The target is the Streptomyces killer toxin-like beta/gamma crystallin domain-containing protein from Actinomycetes.

Target sequence: MSLTKSRRRKTLQLTGTALGALVLTVATSGAAQANPMQAECSTTGAYGYVYSDWYGSDTRIDFSMTFTDMLADGHHVRARLVTTDVNNVRKNWPWHYNYGGNNTSVDVNSYATNSSGIFNWGIQVARYEGDTYLNSCTNWIV

Starting binder, an 85-residue minibinder: VSEPIRALERRLRNLFLDILEENRERYPGITLEGFLEFAEEFLRAPPEEFERLRERMGRAGFPEIAANMIVLYVRGYRFLERKEQ

Structure prediction before any mutation:
Amino acid sequence: MSLTKSRRRKTLQLTGTALGALVLTVATSGAAQANPMQAECSTTGAYGYVYSDWYGSDTRIDFSMTFTDMLADGHHVRARLVTTDVNNVRKNWPWHYNYGGNNTSVDVNSYATNSSGIFNWGIQVARYEGDTYLNSCTNWIV
Amino acid sequence: VSEPIRALERRLRNLFLDILEENRERYPGITLEGFLEFAEEFLRAPPEEFERLRERMGRAGFPEIAANMIVLYVRGYRFLERKEQ
Repeated sequence: MSLTKSRRRKTLQLTGTALGALVLTVATSGAAQANPMQAECSTTGAYGYVYSDWYGSDTRIDFSMTFTDMLADGHHVRARLVTTDVNNVRKNWPWHYNYGGNNTSVDVNSYATNSSGIFNWGIQVARYEGDTYLNSCTNWIV
Repeated sequence: VSEPIRALERRLRNLFLDILEENRERYPGITLEGFLEFAEEFLRAPPEEFERLRERMGRAGFPEIAANMIVLYVRGYRFLERKEQ
């Protein structure tokens, strides 16, 4: 699954593809600061990605995140935004949860703010049994 | 130029050199000099030109992560510049 390549070409828009009609903001996108970036990762039984048209604020990111349970074993999947500030200090943002079981996905549209600036960002996807950690992956846009 | 900004520049340079060292066969046409020239172009450009600059980087053979590095650099540069007022 290579969402990175396709979705980024469309930044120009998602928005530039099938998107063109729906996002009639195309006329405004000349002034819009579109700069889409995406990070994704896979680990045993879980996959996820985070996406943003991130440019307008150096202290805020508005993001979309999707994460998928890929094993029928009764364990749940979690995902969270991860960021670093301009001093390279990492912050792990709150978990989002998928208890839906195999072949289910959760979609999140949210934001994060940090007055120390947001430099790098990405996603951590993890599998848990109750509160017991099993496995995870993390990936950053850089 | 302030020391925090110089440190950010060094970080940008080192991140790209890591990619070049690990992927020389995969991206044979890219150089540090070309990368830094693009970084200067992005820094001077308004955000509405970034899409075009990313497309030019792609045509020059740079991976998407290289353009991402530059965008992070520009954001960090402008953040630090604002804080230093």

All structures and binding effects here are predicted rather than measured, and they could be mistaken.

## Leu15 and Leu72

My guess is that putting alanine in place of Leu15 and histidine in place of Leu72 in the binder greatly weakens binding. In the parent, here the starting design, Leu15 only grazes target Val142, while Leu72 nestles among the target's Trp54, Phe119, Asn120, Ile141 and Val142. A polar histidine probably suits that oily patch poorly, but the variant has no reliable bound structure to check.

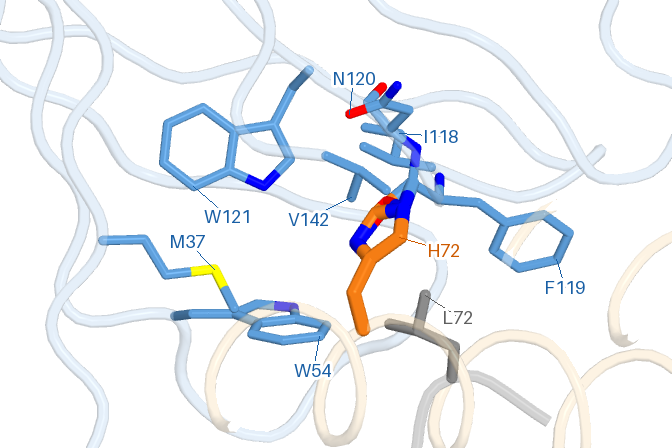
Histidine in place of Leu72 near target Trp54, Phe119 and Val142, with the old side chain gray, the new one orange and target residues blue. Only one of the repeated predictions is pictured each time, with dashes for its possible hydrogen bonds; the text goes by what most predictions agree on, which may be fewer bonds.

## Arg11, Glu64 and Arg75

When tyrosine in place of Arg11, tryptophan in place of Glu64 and tyrosine in place of Arg75 are modeled, the complex is strongly destabilized. Tyr11 meets target Phe119, Trp64 brushes target Asn35, and position 75 moves its hydrogen bond from the backbone of target Ser57 to that of Trp54. The binder shifts and loses helix 3 contacts with target Tyr55 and Asn35, which may outweigh anything the rings add.

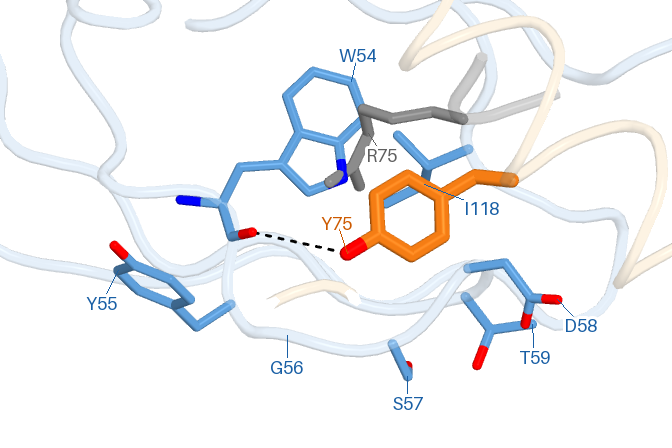
Tyrosine in place of Arg75, beside target Trp54, Ser57 and Asp58.

## Leu72, Tyr73 and Arg75

Relative to the parent, alanine in place of both Leu72 and Tyr73, with glutamate in place of Arg75, makes the predicted interaction much weaker. No dependable pose emerges. Alanine likely leaves much of Leu72's space empty, and glutamate would bring a negative charge close to the target's acidic Asp58.

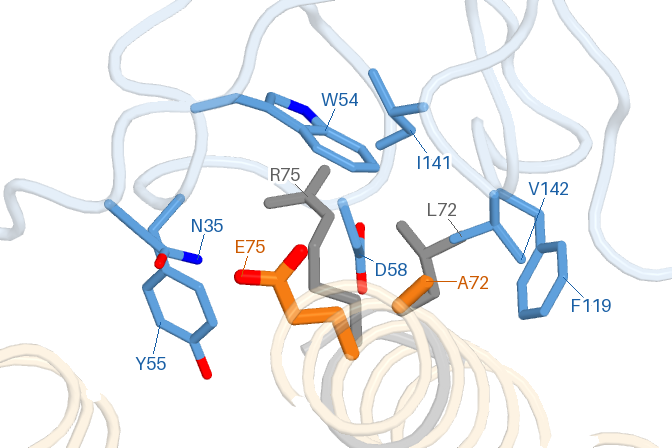
Glutamate in place of Arg75 and alanine in place of Leu72, overlaid on the parent's pose near target Asp58 and Phe119.

## Arg75 and Leu80

In the variant with isoleucine in place of Arg75 and glutamate in place of Leu80, the binder's predicted hold is weaker. It docks differently, with Ile75 against target Met37 instead of Trp54 and Asp58. Leu80 had skimmed target Val86, whereas Glu80 lies against target Tyr55 and near Asp53, where the like charges may repel.

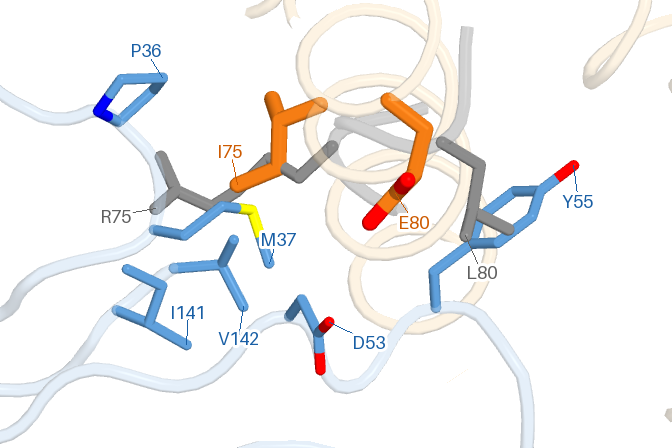
Isoleucine in place of Arg75 and glutamate in place of Leu80 near target Met37, Asp53 and Tyr55, with the parent overlaid on the new pose.

## Met69, Leu72 and Tyr73

I expect glutamate in place of Met69, isoleucine in place of Leu72 and phenylalanine in place of Tyr73 to weaken binding sharply. Ile72 keeps the leucine's partners except target Trp54, and Phe73 makes no lasting contact. Glu69 still lies against target Val142, so a charge beside that nonpolar side chain is a plausible liability, though the mutations cannot be separated.

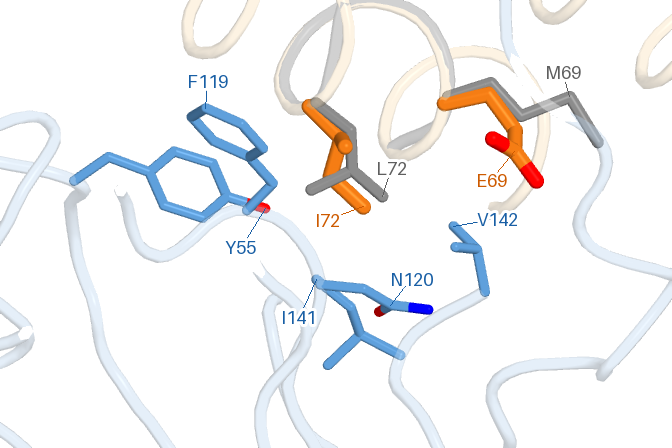
Isoleucine in place of Leu72 and glutamate in place of Met69 near target Phe119 and Val142, with the parent overlaid on the new pose.

## Ile65 and Asn68

Modeling serine in place of Ile65 and phenylalanine in place of Asn68 leaves the complex far less stable. The small serine gives up Ile65's contact with target Val142. Phe68 reaches the target's Pro36, Met37 and Trp54, but its ring cannot reproduce the asparagine's hydrogen bond to the backbone of target Ile141. Either loss could matter.

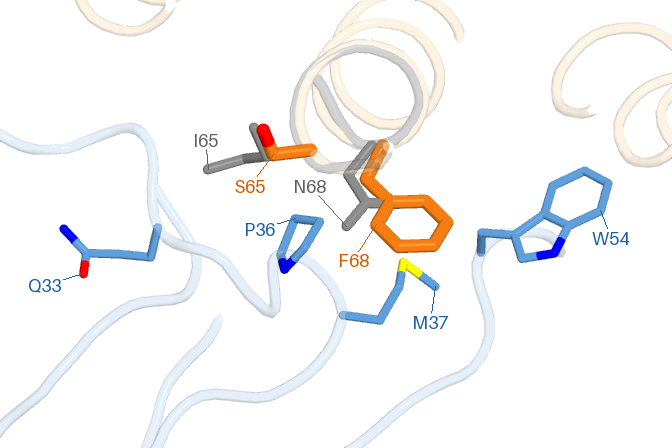
Phenylalanine in place of Asn68 and serine in place of Ile65 near target Pro36, Met37 and Trp54, with the parent overlaid on the new pose.

## Ile65 and Leu72

Compared with the parent, leucine in place of Ile65 and tyrosine in place of Leu72 make the computed interaction weaker. Leu65 still touches target Val142, but Tyr72 loses the target's Trp54 and Ile141 while keeping Phe119, Asn120 and Val142. The binder shifts and its Met69 leaves target Val142, suggesting that the ring is an awkward fit.

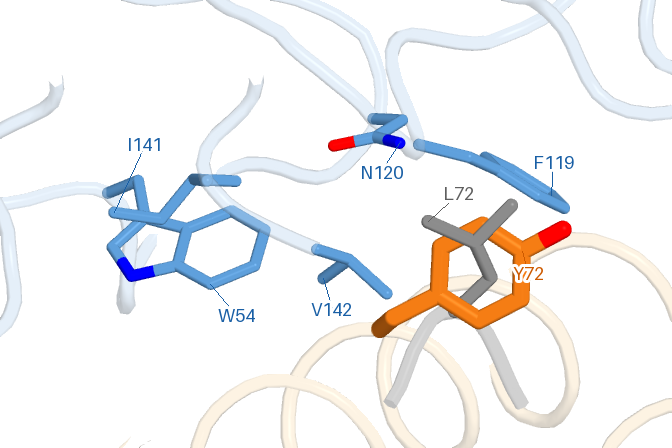
Tyrosine in place of Leu72, among target Trp54, Phe119, Asn120, Ile141 and Val142.

## Leu72 and Phe79

With proline in place of Leu72 and leucine in place of Phe79, the binder's expected grip is much weaker, and its placement is uncertain. Proline lacks the backbone hydrogen that a helix relies on and probably distorts helix 4. Leucine would also offer less surface than Phe79, which spans the target's Asp58, Thr59, Val86, Ser116 and Gly117.

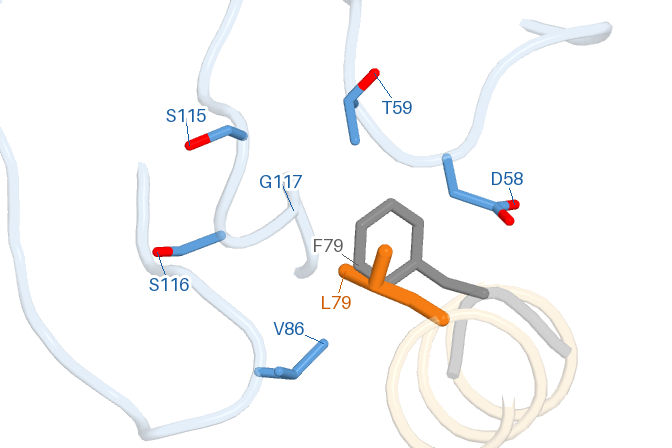
Leucine in place of Phe79, near target Asp58, Thr59, Val86 and Ser116.

## Ile19 and Glu51

My prediction is that phenylalanine in place of Ile19 and proline in place of Glu51 strengthen binding. Neither original residue touches the target consistently, and neither does Phe19. Pro51, however, rests against target Ala34, and a shift in pose settles binder Leu15 onto target Val142. The gain may come from these nonpolar contacts or from repacking within the binder. Both mutations are carried forward in the new parent.

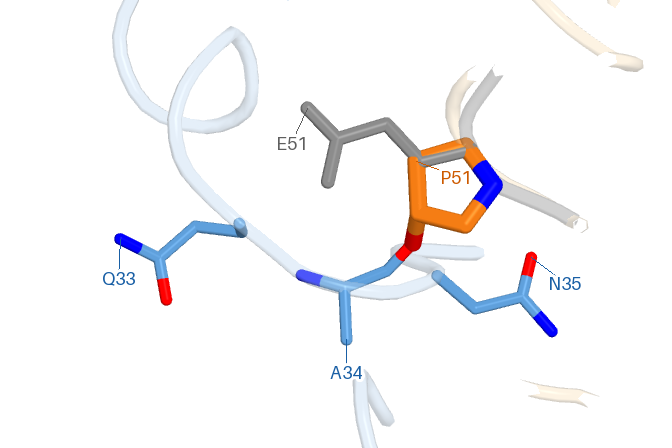
Proline in place of Glu51 near target Gln33, Ala34 and Asn35, with the previous binder overlaid on the new pose.

## Arg59, Leu72 and Arg75

When histidine in place of Arg59, isoleucine in place of Leu72 and leucine in place of Arg75 are modeled, the complex is stabilized. Position 59 stays off the interface, and Ile72 keeps the leucine's partners. Arg75's hydrogen bonds to the target backbone at Ser57, Arg60 and Ile118 disappear, but Leu75 stays against target Asp58 and adds Phe119, which binder Phe79 now also reaches.

Nonpolar cover around that target ring may repay the lost bonds. Ile72 also appeared in a variant that fared badly, so its companions seem to matter. All three mutations join the parent.

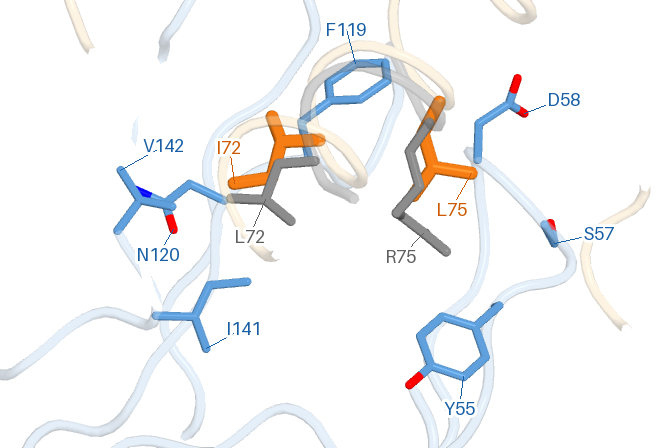
Leucine in place of Arg75 and isoleucine in place of Leu72, near target Asp58, Phe119 and Ile141.

## Asn68 and Arg78

Relative to this parent, leucine in place of Asn68 and lysine in place of Arg78 make the predicted interaction far weaker, with no trustworthy pose. Arg78 only brushes target Asp58, and lysine keeps its charge. The likelier cause is Leu68, which is close to asparagine in size but cannot make its hydrogen bond to the backbone of target Ile141.

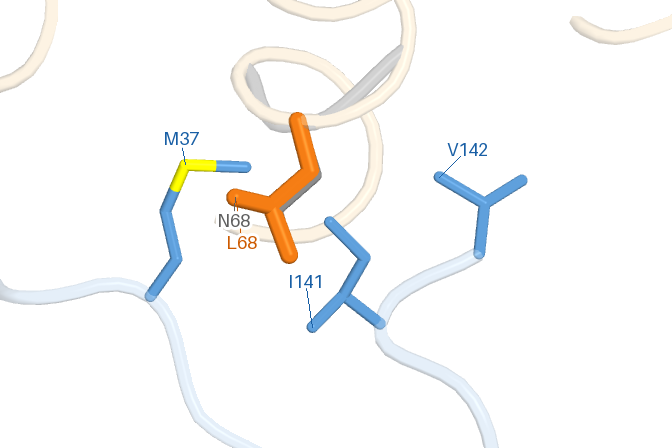
Leucine in place of Asn68, overlaid on the parent's pose beside target Met37, Ile141 and Val142.

## Arg11, Glu64 and Arg82

In the variant with phenylalanine in place of Arg11, leucine in place of Glu64 and isoleucine in place of Arg82, the modeled hold is much weaker. Arg11 and Glu64 make only glancing contact in the parent, but Arg82 forms a salt bridge with target Asp58. Losing that charge pair is a reasonable suspect, although no convincing complex is available to confirm it.

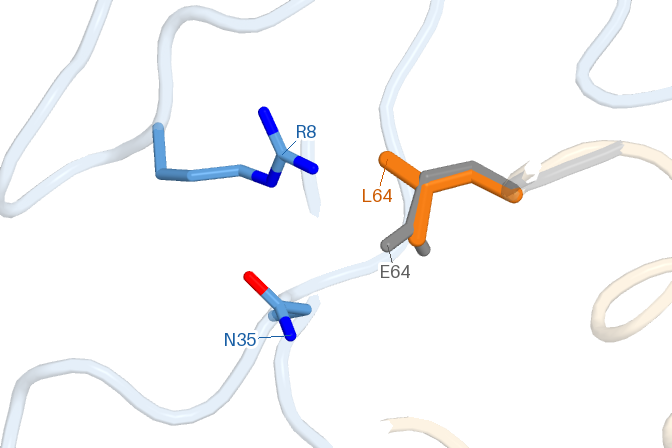
Leucine in place of Glu64, overlaid on the parent's pose near target Arg8 and Asn35.

## Arg54 and Arg82

My guess is that valine in place of Arg54 and histidine in place of Arg82 weaken binding. Arg54 had leaned on target Tyr55 and Arg82 had paired with target Asp58. Neither replacement keeps a steady contact, and the binder adopts a different pose. Histidine, shorter and mostly uncharged, is probably a poor partner for the aspartate.

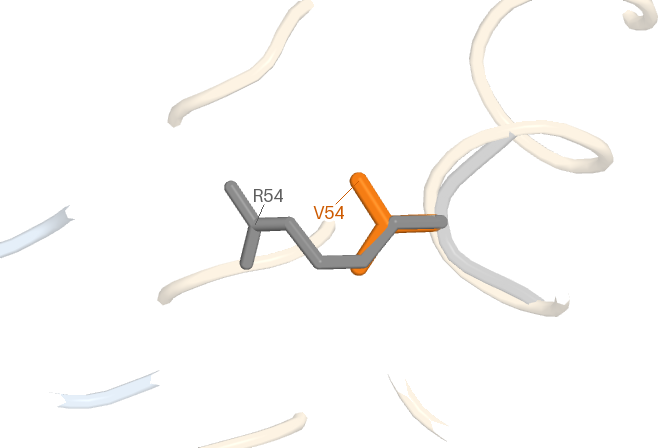
Valine in place of Arg54, with the parent overlaid on the new pose and no target residue close enough to draw.

## Asn68 and Phe79

Modeling tyrosine in place of Asn68 and histidine in place of Phe79 destabilizes the complex severely. Tyr68 touches target Pro36 and Met37 but loses the hydrogen bond to target Ile141. His79 hydrogen bonds to target Asp58 and the backbone of Ser115, yet lets go of the target's Thr59, Val86 and Gly117. Its polar contacts apparently cannot offset the combined losses.

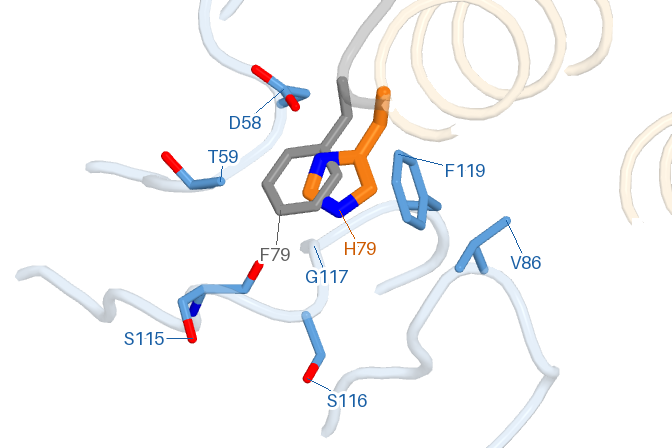
Histidine in place of Phe79, near target Asp58, Ser115, Ser116 and Phe119.

## Met69 and Gly76

Against the parent, phenylalanine in place of Met69 and valine in place of Gly76 make the computed interaction weaker. Phe69 keeps target Val142, and Val76 presses on target Phe119, which glycine hardly reached. Elsewhere, binder Leu15 loses its packing against target Val142, as does binder Asn68 against target Ile141. The extra bulk may prop the surfaces apart.

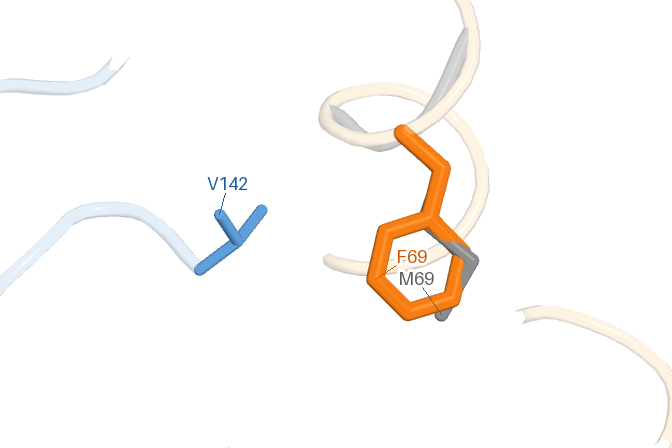
Phenylalanine in place of Met69 beside target Val142, with the parent overlaid on the new pose.

## Met69 and Phe79

With isoleucine in place of Met69 and tyrosine in place of Phe79, the binder's predicted hold is weaker. Both positions keep their partners, and Tyr79 even adds a hydrogen bond to the backbone of target Ser115. Binder Leu15 again slips off target Val142, but the contacts do not clearly explain the result.

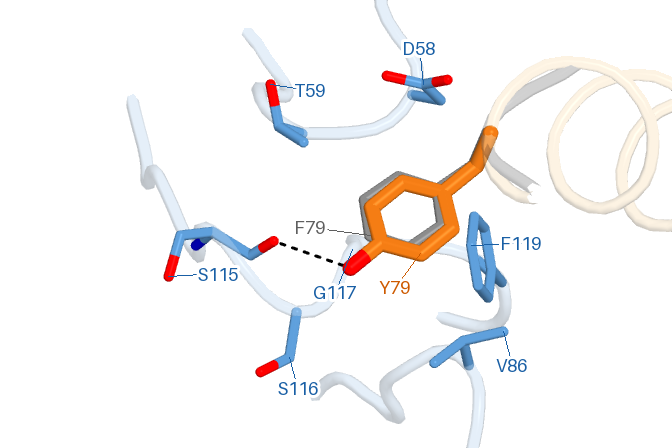
Tyrosine in place of Phe79 near target Asp58, Ser115 and Phe119, with the parent overlaid on the new pose.

## Ile70 and Gly76

I expect leucine in place of Ile70 and alanine in place of Gly76 to strengthen binding. Position 70 has no lasting target contact before or after, while Ala76 sets its methyl group against target Phe119. Alanine favors a helix more than glycine or valine does, and it may fill the gap without crowding, though Leu70 could contribute from within the binder. Both mutations are kept.

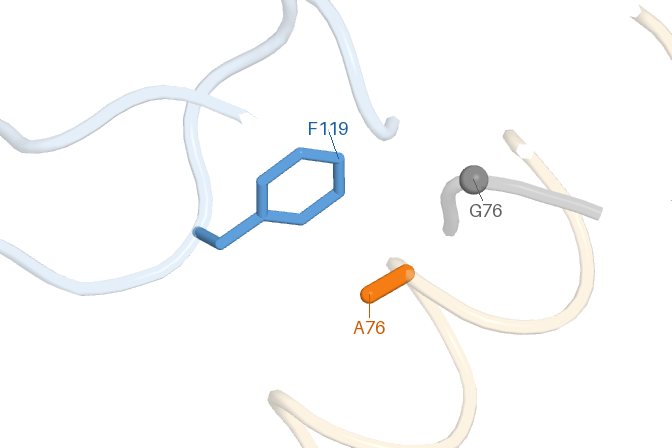
Alanine in place of Gly76, beside target Phe119.

## Asp18 and Phe50

When asparagine in place of Asp18 and lysine in place of Phe50 are modeled, the complex is destabilized. Position 18 makes no steady contact either way. Phe50 had rested against target Trp54, whereas Lys50 lies on target Tyr55, and binder Leu80 loses target Val86 as the pose shifts. A flexible, charged chain is probably a poor substitute for a ring beside these aromatic residues.

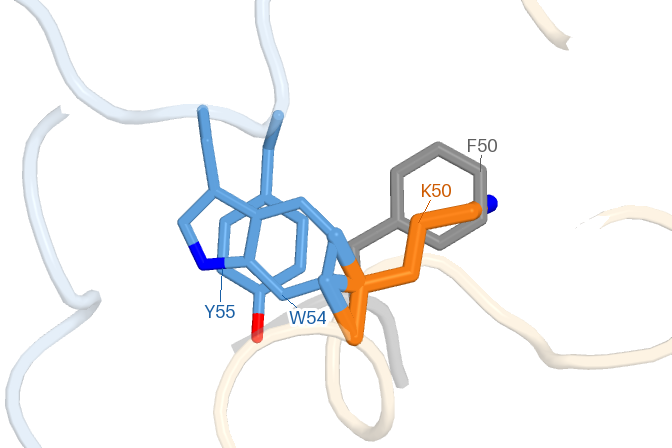
Lysine in place of Phe50, near target Trp54 and Tyr55.

## What the target wants

The best design is predicted to bind far better than the starting one. Its mutations give it Phe19, Pro51, His59, Leu70, Ile72, Leu75 and Ala76.

Final sequence: VSEPIRALERRLRNLFLDFLEENRERYPGITLEGFLEFAEEFLRAPPEEFPRLRERMGHAGFPEIAANMLVIYVLAYRFLERKEQ

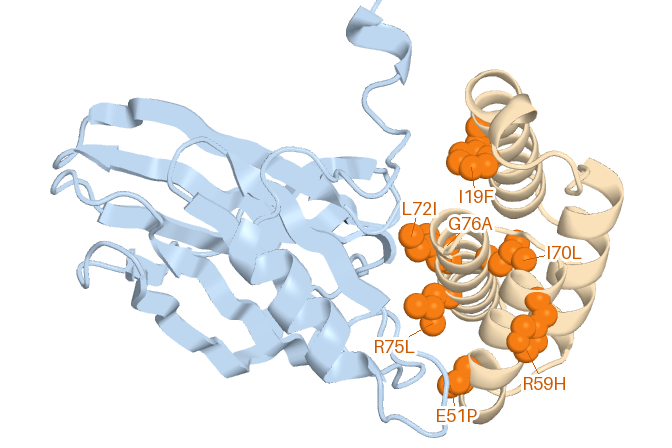
The final complex, with the target pale blue, the binder pale orange and the side chains that differ from the start as orange spheres.

The predictions favor a mostly nonpolar face on binder helix 4, fitted closely around target Phe119. Ile72, Leu75, Ala76 and Phe79 all touch that ring, while Ile65 and Met69, along with Leu15 from helix 1, cover target Val142. Size appears to matter: a medium aliphatic side chain at 72, leucine at 75, alanine at 76 and phenylalanine at 79. On helix 3, the favored design keeps Phe50 against target Trp54.

Two polar anchors also look worth keeping: binder Asn68, which hydrogen bonds to the backbone of target Ile141, and binder Arg82, which pairs with target Asp58. Every variant that replaces either is predicted to bind more weakly, as is every variant that replaces Met69.

Because the mutations always come in groups, these single-position lessons are inferences. With that caution, the predictions argue against acidic residues at binder positions 69, 75 and 80, lysine at 50, added bulk at 69 and 76 together, and a tiny, polar, aromatic or helix-breaking residue at 72.